Scientist: The target is a DUF924 domain-containing protein from Gammaproteobacteria: MQYKDVLDFWFNELEVKDWFAKNLDLDEQIRQRFGKLHQSAVQCELYSWREMPEGRLAEIIVLDQFSRNLYRDSAKAFAADALALALAQQAVQLGEDNKLTSEQKSFLYMPICIASPC

The starting nanobody, numbered sequentially along its chain, is: QVQLVESGGGLAQAGGSLRLSCAASGRTFDTYINAWFRQPPGKEREFVAAGDWIGGATYYADSVKGRFTISRDNAKNTVYLQMNSLKPEDTAVYYCAALKWGNYGANYGKGYWGQGTQVTVSS

A model of the two together, with the target as the first chain:
């Protein structure tokens, strides 16, 4: 599983409405395709992805967004928020966010804005 | 703690234009997406447009792309929906929303919602 597979799924396979609506079929699709990847992410096994700005973004999407699909209506949806926040803060400190598109930046910054007002 | 008030709805003829406004008051610390939804007669509420003010991107449903434009005026804390080339199919109650990002903030029961403004487009 490459970080580009996560980005292709989130930005190219999904429609915009999928980001703004509850969809249990989508949740199941994420579980089937990315459930093992999510386990690796929460165990910090995807650290090699941090060599690339898009890899950093993909790791954050797995931790911040996929957790909410996998554990909808559960406190477990938020269990990786501290890790996602730390990764986002590091990416910003290193200037890696400036290498992303506006759409990509929104998802990179999301853990920061949730933890503190932007 | 956030109140949203829509205005600018009303009657229009096909091919016409309307501009909806959504004035926000109160704190919006955890809602970084402004969106417009609509509920056509006898149908479920559907996504129309969103503005992501963190990254600066805008998003549109396919049915309105190229005709509708979402924008904001930060000084007035107001979000707009410019609706051009109106069609009878655009007839709906239009709702503005201040949402948390992603699929956890876009659910109809999460975030802040206005009361709605009626848009009617005659043929």
């Amino acid at each position: 599983m490459q970080y580009k597979d996560v980005l292709d799924f989130w930005f190219n396979e999904l429609e915009v409405k999928d980001w703004f609506a509850k969809n249990l079929d989508l949740d199941e699709q994420i579980r089937q395709r990315f459930g093992k990847l999510h386990q690796s992410a929460v165990q910090c096994e995807l650290y090699s992805w941090r060599e690339m700005p898009e890899g950093r973004l993909a790791e954050i999407i797995v931790l911040d967004q996929f957790s909410r699909n996998l554990y909808r209506d559960s406190a477990k949806a938020f269990a990786a928020d501290a890790l996602a926040l730390a990764l986002a803060q590091q990416a910003v400190q290193l200037g890696e966010d400036n290498k992303l598109t506006s759409e990509q930046k929104s998802f990179l910054y999301m853990p920061i804005c949730i933890a503190s007002p932007c | 703690q956030v109140q949203l008030v829509e205005s600018g709805g009303g009657l229009a003829q096909a091919g016409g234009s309307l501009r909806l406004s959504c004035a926000a008051s109160g704190r919006t610390f955890d809602t970084y997406i402004n969106a417009w939804f609509r509920q056509p007669p006898g149908k479920e509420r559907e996504f129309v447009a969103a503005g992501d003010w963190i990254g600066g991107a805008t998003y549109y449903a396919d049915s309105v792309k190229g005709r509708f434009t979402i924008s904001r005026d930060n000084a007035k804390n107001t979000v707009y929906l410019q609706m051009n080339s109106l069609k009878p199919e655009d007839t709906a109650v239009y709702y503005c929303a201040a949402l948390k990002w992603g699929n956890y903030g876009a659910n109809y029961g999460k975030g802040y919602w206005g009361q709605g403004t009626q848009v009617t487009v005659s043929s």

How does it sit?

Colleague: All structures and binding outcomes here are predicted, not measured. The binder's Phe47, Ala50 and Tyr59 gather around the target's helical Phe20. In CDR1, Phe29 and Tyr32 meet target Pro117 and Cys113; in CDR2, Asp52 hydrogen-bonds to target Ser106. CDR3 rests Trp101 on target Met110, with Asn103 bonding to target Asn69.

Scientist: What does the first round, Ile54Asp + Gly55Thr + Tyr59Thr + Gly102Ala, give?

Colleague: It is expected to be a weaker binder, and no reliable pose emerges. Ile54 covered target Tyr109 and Cys113, and Tyr59 covered target Val16, Trp19 and Phe20. Smaller polar replacements plausibly suit those surfaces poorly.

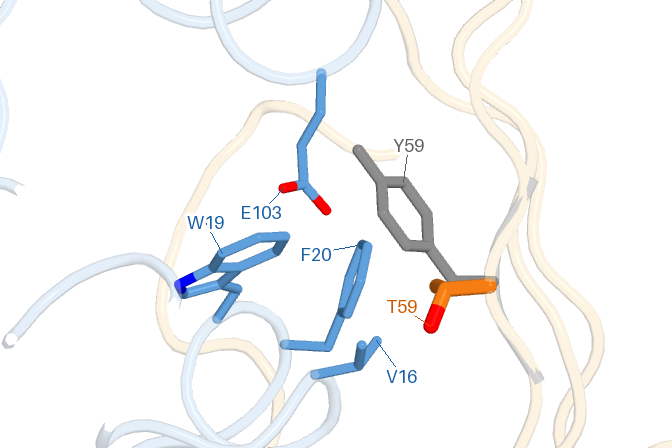
Tyr59Thr overlaid on the earlier pose near Val16, Trp19, Phe20 and Glu103, with the old side chain gray, the new orange and target residues blue. Only one of the repeated predictions is pictured each time, with dashes for its possible hydrogen bonds; only those that persist from model to model count as bonds in the text.

Scientist: And Phe29Arg + Gly55Asp?

Colleague: Again we expect a weaker binder, with uncertain placement. Charges replace the ring on target Pro117 and a glycine near target Ser102 and Ser106; either could be responsible.

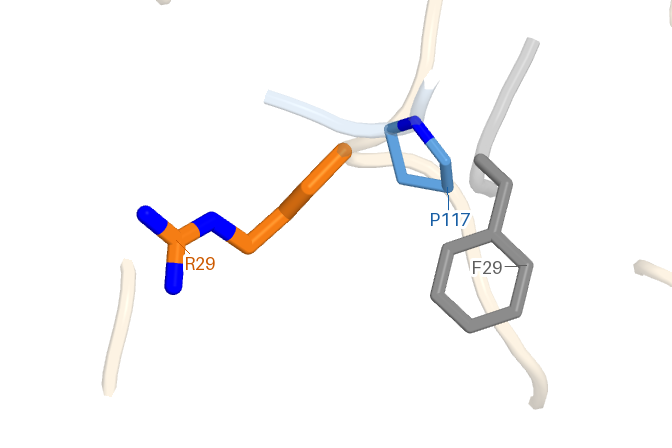
Phe29Arg overlaid on the earlier pose beside target Pro117.

Scientist: How about Ile33Leu + Tyr59Leu + Leu99Asp + Asn103Ser?

Colleague: A far weaker binder is expected, again without a dependable pose. Position 59 loses its ring, a charge arrives near target Phe20, and serine may be too short to reach target Asn69. The starting design remains the incumbent.

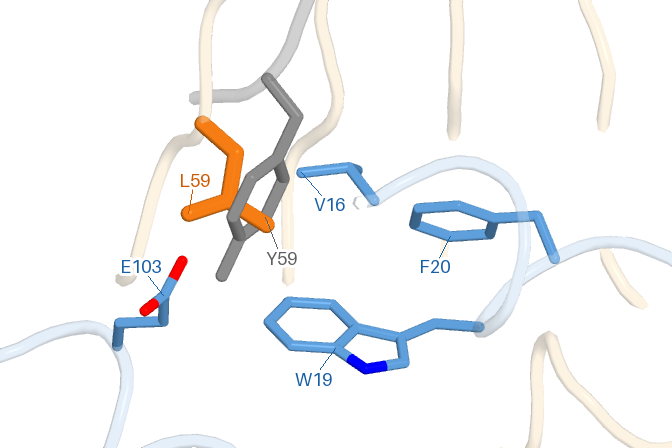
Tyr59Leu with target Val16, Trp19, Phe20 and Glu103.

Scientist: What about Trp101Asn + Gly102Phe in CDR3?

Colleague: That is expected to be a far stronger binder, and becomes the incumbent. Asn101 keeps tryptophan's contact with target Met110 and adds hydrogen bonds to target Asp64 and Gln65. Where glycine only grazed Gln65, Phe102 nestles among target Trp19, Phe20, Ser106, Phe107 and Met110. Filling that largely hydrophobic pocket probably helps, though the pair shares the credit.

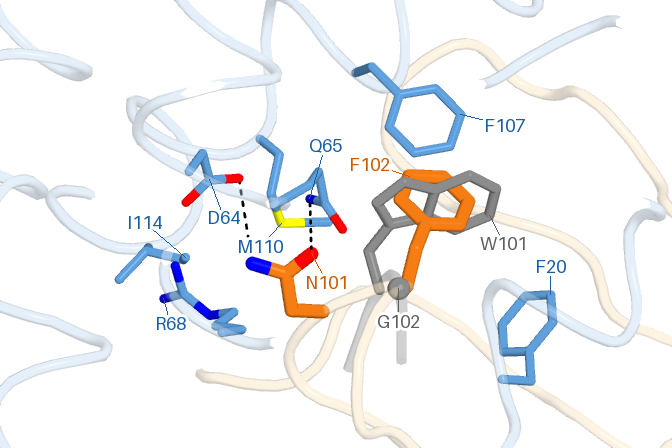
Trp101Asn + Gly102Phe with target Phe20, Asp64, Gln65, Phe107 and Met110.

Scientist: Then Phe102Ile + Tyr104Pro?

Colleague: The prediction is a weaker binder. Ile102 stays in the pocket but misses target Ser106, and binder Tyr32 lets go of target Cys113. Position 104 makes little contact either way, although proline could constrain the loop.

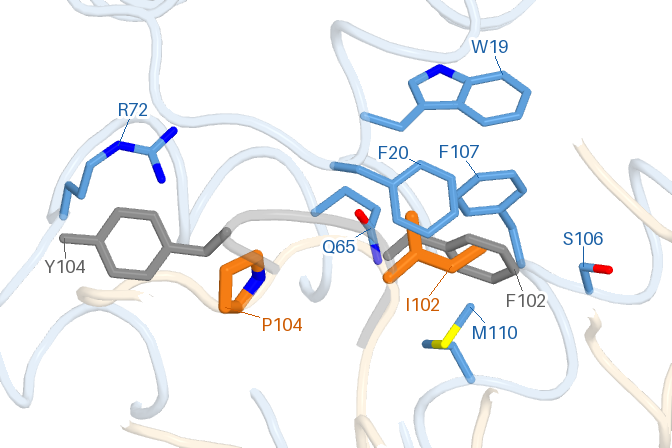
Phe102Ile + Tyr104Pro with target Trp19, Phe20, Ser106, Phe107 and Met110.

Scientist: What does Gly55Val do alone?

Colleague: It is expected to be a stronger binder, so it is kept. This CDR2 glycine made backbone hydrogen bonds to target Ser102 and Ser106; valine instead lies against target Lys105, Ser106 and Tyr109. Covering that helix face with a small nonpolar group seems worth the trade.

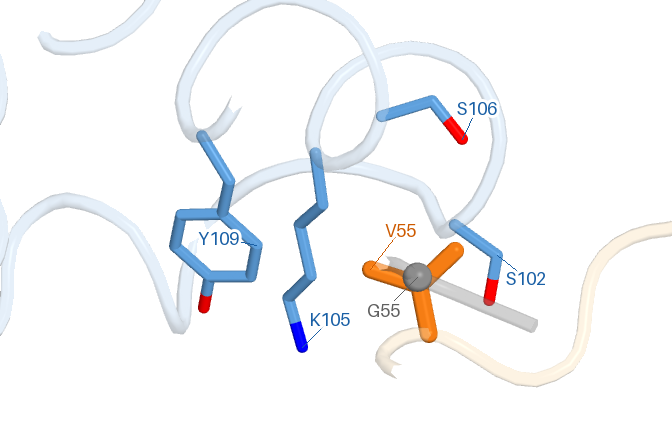
Gly55Val with target Ser102, Lys105, Ser106 and Tyr109.

Scientist: Next, Asn101Tyr + Tyr104Ile?

Colleague: This should be a weaker binder. Tyr101 extends asparagine's contacts, adding a bond to target Arg68 and packing on Ile114. But Tyr104, which in the incumbent bonds to target Arg68 and touches Phe78, gives way to an isoleucine that makes little contact. That loss may outweigh the gain.

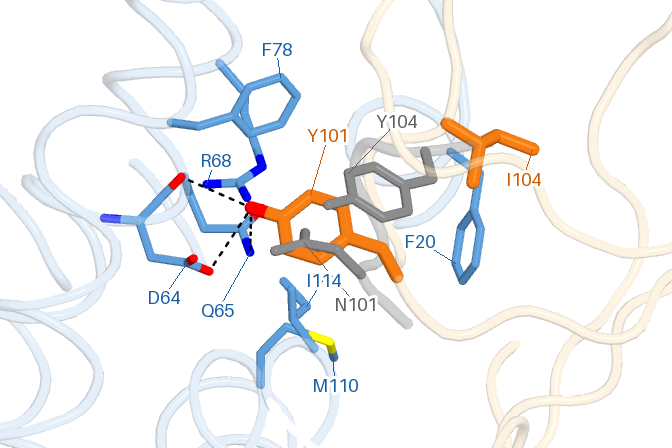
Asn101Tyr + Tyr104Ile with target Asp64, Gln65, Arg68, Phe78 and Ile114.

Scientist: And Tyr32Leu + Trp53Arg + Ala57Asn + Gly105Ala?

Colleague: We expect a stronger binder, and it takes over as incumbent. Leu32 reaches target Cys113, which tyrosine no longer held steadily. Asn57 hydrogen-bonds to target Ser102 and Ser106, which alanine only brushed, and Ala105 settles against target Arg68 and Asn69. Arg53 hardly engages. The pose also shifts, so no single change can claim the gain.

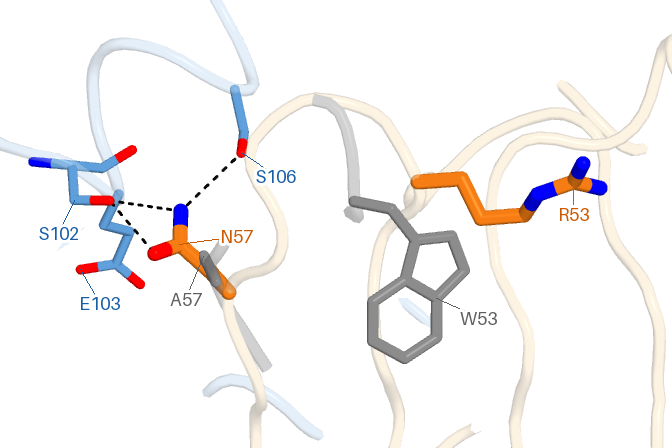
Ala57Asn + Trp53Arg with target Ser102, Glu103 and Ser106.

Scientist: What comes of Leu32Val + Ala50Ser + Tyr59Glu + Phe102Tyr?

Colleague: A weaker binder is predicted. Val32 falls short of target Cys113, while Glu59 loses target Trp19 and probably repels target Glu103. Ser50 and Tyr102 bring hydroxyls to the nonpolar surroundings of target Phe20.

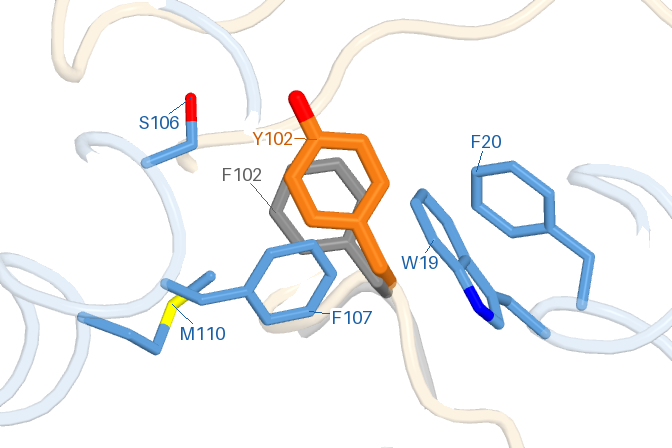
Phe102Tyr with target Trp19, Phe20, Ser106, Phe107 and Met110.

Scientist: How does Ile33Thr + Ile54Val + Leu99Ile + Phe102Leu fare?

Colleague: It is expected to be a much weaker binder. Positions 33, 54 and 99 keep their partners, but Leu102 loses target Trp19 and Ser106. Smaller side chains may pack more loosely, though the contacts hardly explain so large a drop.

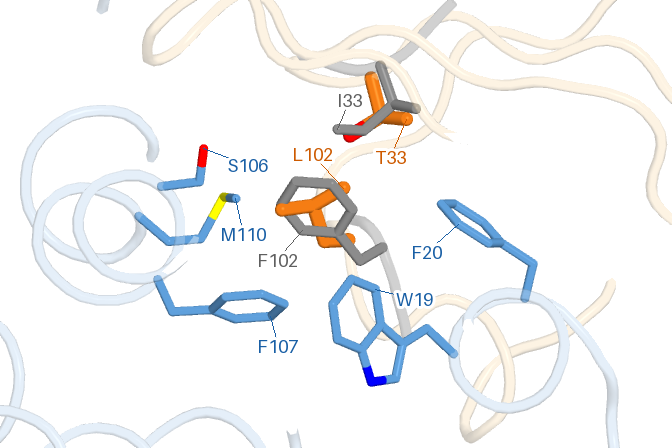
Phe102Leu + Ile33Thr with target Trp19, Phe20, Ser106, Phe107 and Met110.

Scientist: And Ala50Glu + Lys100Tyr?

Colleague: Expect a far weaker binder, with no trustworthy pose. Lys100 was only marginally involved, whereas Ala50 sat against target Phe20. Forcing a larger, charged side chain there is the likelier problem.

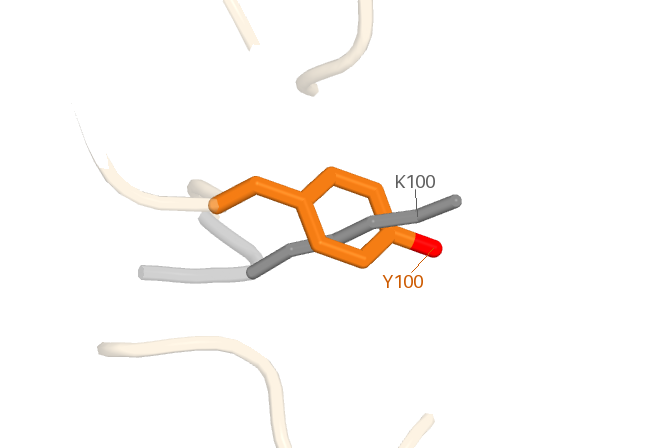
Lys100Tyr overlaid on the earlier pose, with no target residue near enough to draw.

Scientist: What about Asn57Thr + Tyr59His + Leu99Ile + Asn103Arg?

Colleague: This too is expected to be a far weaker binder. Thr57 loses the hydrogen bonds to target Ser102 and Ser106. Arg103 gives up those to target Gln65 and Asn69, and brings positive charge beside target Arg68. His59 keeps its partners and Ile99 loosens from target Phe20, but I suspect the asparagines matter most.

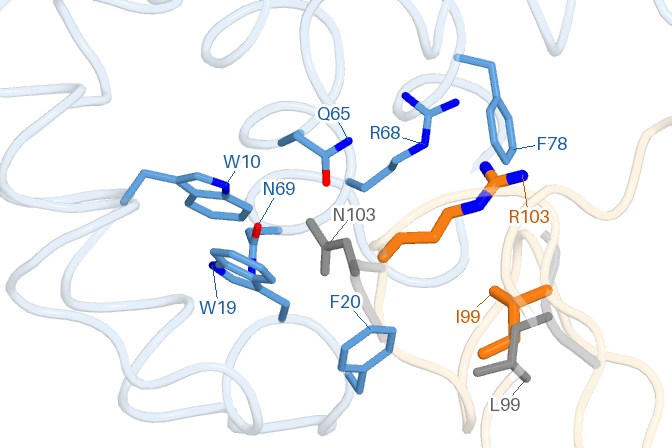
Asn103Arg + Leu99Ile with target Phe20, Gln65, Arg68, Asn69 and Phe78.

Scientist: And Asp30Phe + Phe102Tyr + Tyr104Phe + Ala105Trp?

Colleague: The expectation is a weaker binder. Phe30 gains target Pro117, but Tyr102 misses target Ser106. Phe104 loses a backbone bond to target Trp19, and Trp105 leaves target Arg68 and Asn69 for Ala21 and Lys22, previously Tyr104's partners. The extra bulk may rearrange CDR3.

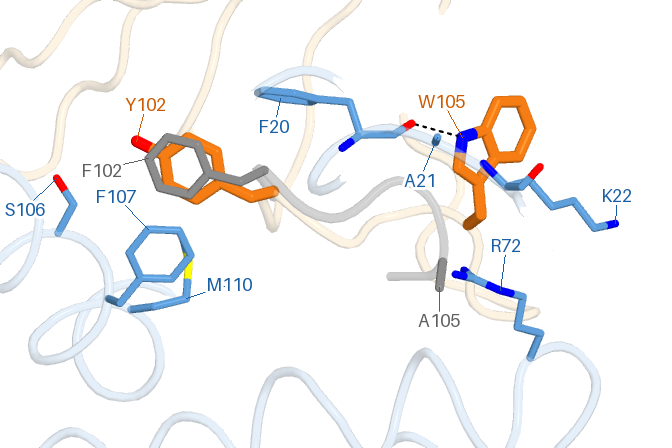
Phe102Tyr + Ala105Trp with target Phe20, Ala21, Lys22, Ser106 and Phe107.

Scientist: What does Tyr59Phe do?

Colleague: It is expected to be a comparable binder, so the incumbent stays. Either ring contacts target Val16, Trp19 and Glu103, suggesting the hydroxyl is dispensable.

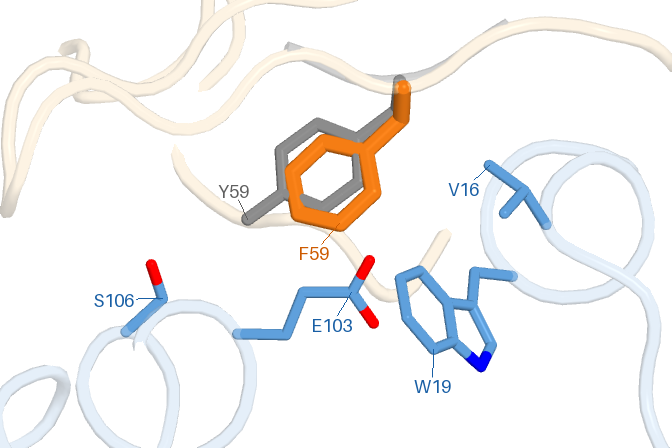
Tyr59Phe with target Val16, Trp19, Glu103 and Ser106.

Scientist: And Asp30Trp + Tyr104Trp?

Colleague: Predicted binding is about the same, and neither is kept. Trp30 leans on target Pro117, which aspartate only grazed. Trp104 bonds to the backbone of target Phe20 instead of Trp19 and loses Ala21 and Lys22. Gains and losses may cancel.

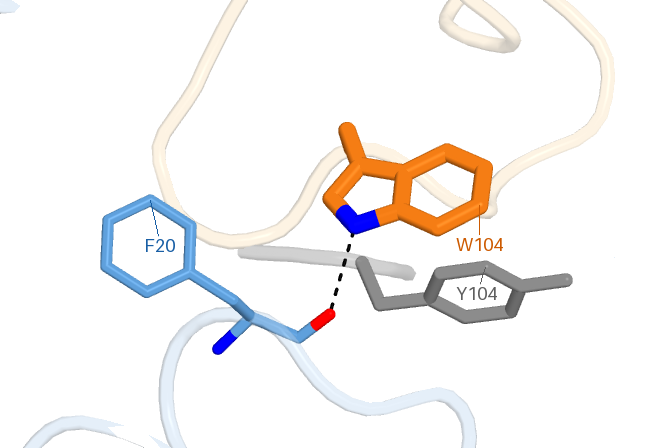
Tyr104Trp beside target Phe20, with the old binder overlaid on the new pose.

Scientist: How about Tyr108Ile?

Colleague: An equally strong binder is expected, roughly, leaving the incumbent in place. This CDR3 position trades target Arg72, Asp73 and Phe78 for Lys22, so it apparently does not need a ring.

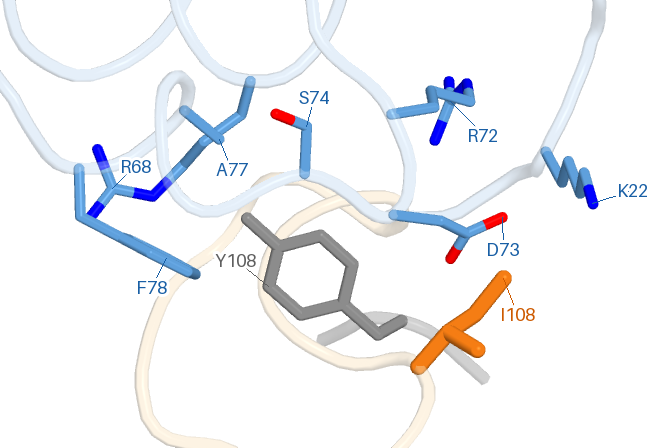
Tyr108Ile with target Lys22, Arg72, Asp73 and Phe78.

Scientist: Which design is best overall?

Colleague: The one carrying Tyr32Leu + Trp53Arg + Gly55Val + Ala57Asn + Trp101Asn + Gly102Phe + Gly105Ala. It has a confidently modelled interface and is expected to be a far stronger binder than the start.

Its sequence is: QVQLVESGGGLAQAGGSLRLSCAASGRTFDTLINAWFRQPPGKEREFVAAGDRIVGNTYYADSVKGRFTISRDNAKNTVYLQMNSLKPEDTAVYYCAALKNFNYAANYGKGYWGQGTQVTVSS

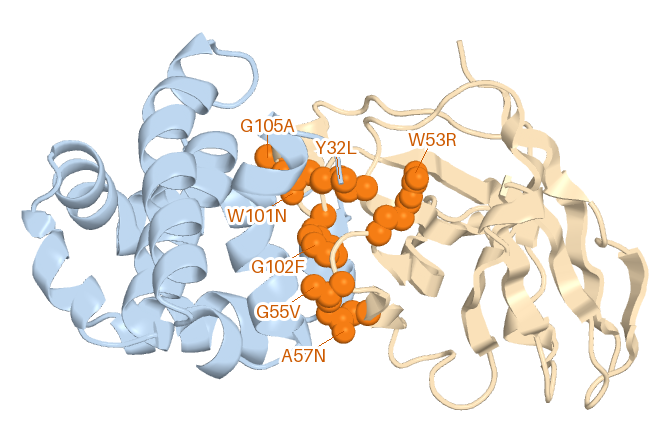
The final complex, with the target pale blue, the binder pale orange and side chains that differ from the start as orange spheres.

Scientist: What does this target want from a binder?

Colleague: The predictions favor nonpolar cover around its Trp19, Phe20 and Met110: from the binder, phenylalanine at 102, tyrosine or phenylalanine at 59, and a small Ala50, supported by Ile33, Phe37, Phe47 and Leu99. Binder Leu32, Ile54 and Val55 cover the target's Tyr109 and Cys113 patch. The polar sites suit neutral hydrogen bonders: binder Asn57 for target Ser102 and Ser106, and binder Asn101 and Asn103 around target Gln65 and Asn69. Binder positions 30 and 108 look tolerant.

They disfavor charge against target Phe20, acids near its Glu103, bases near its Arg68, and replacing binder Phe102 with isoleucine, leucine or tyrosine. Those warnings come from combined changes, so each remains an inference.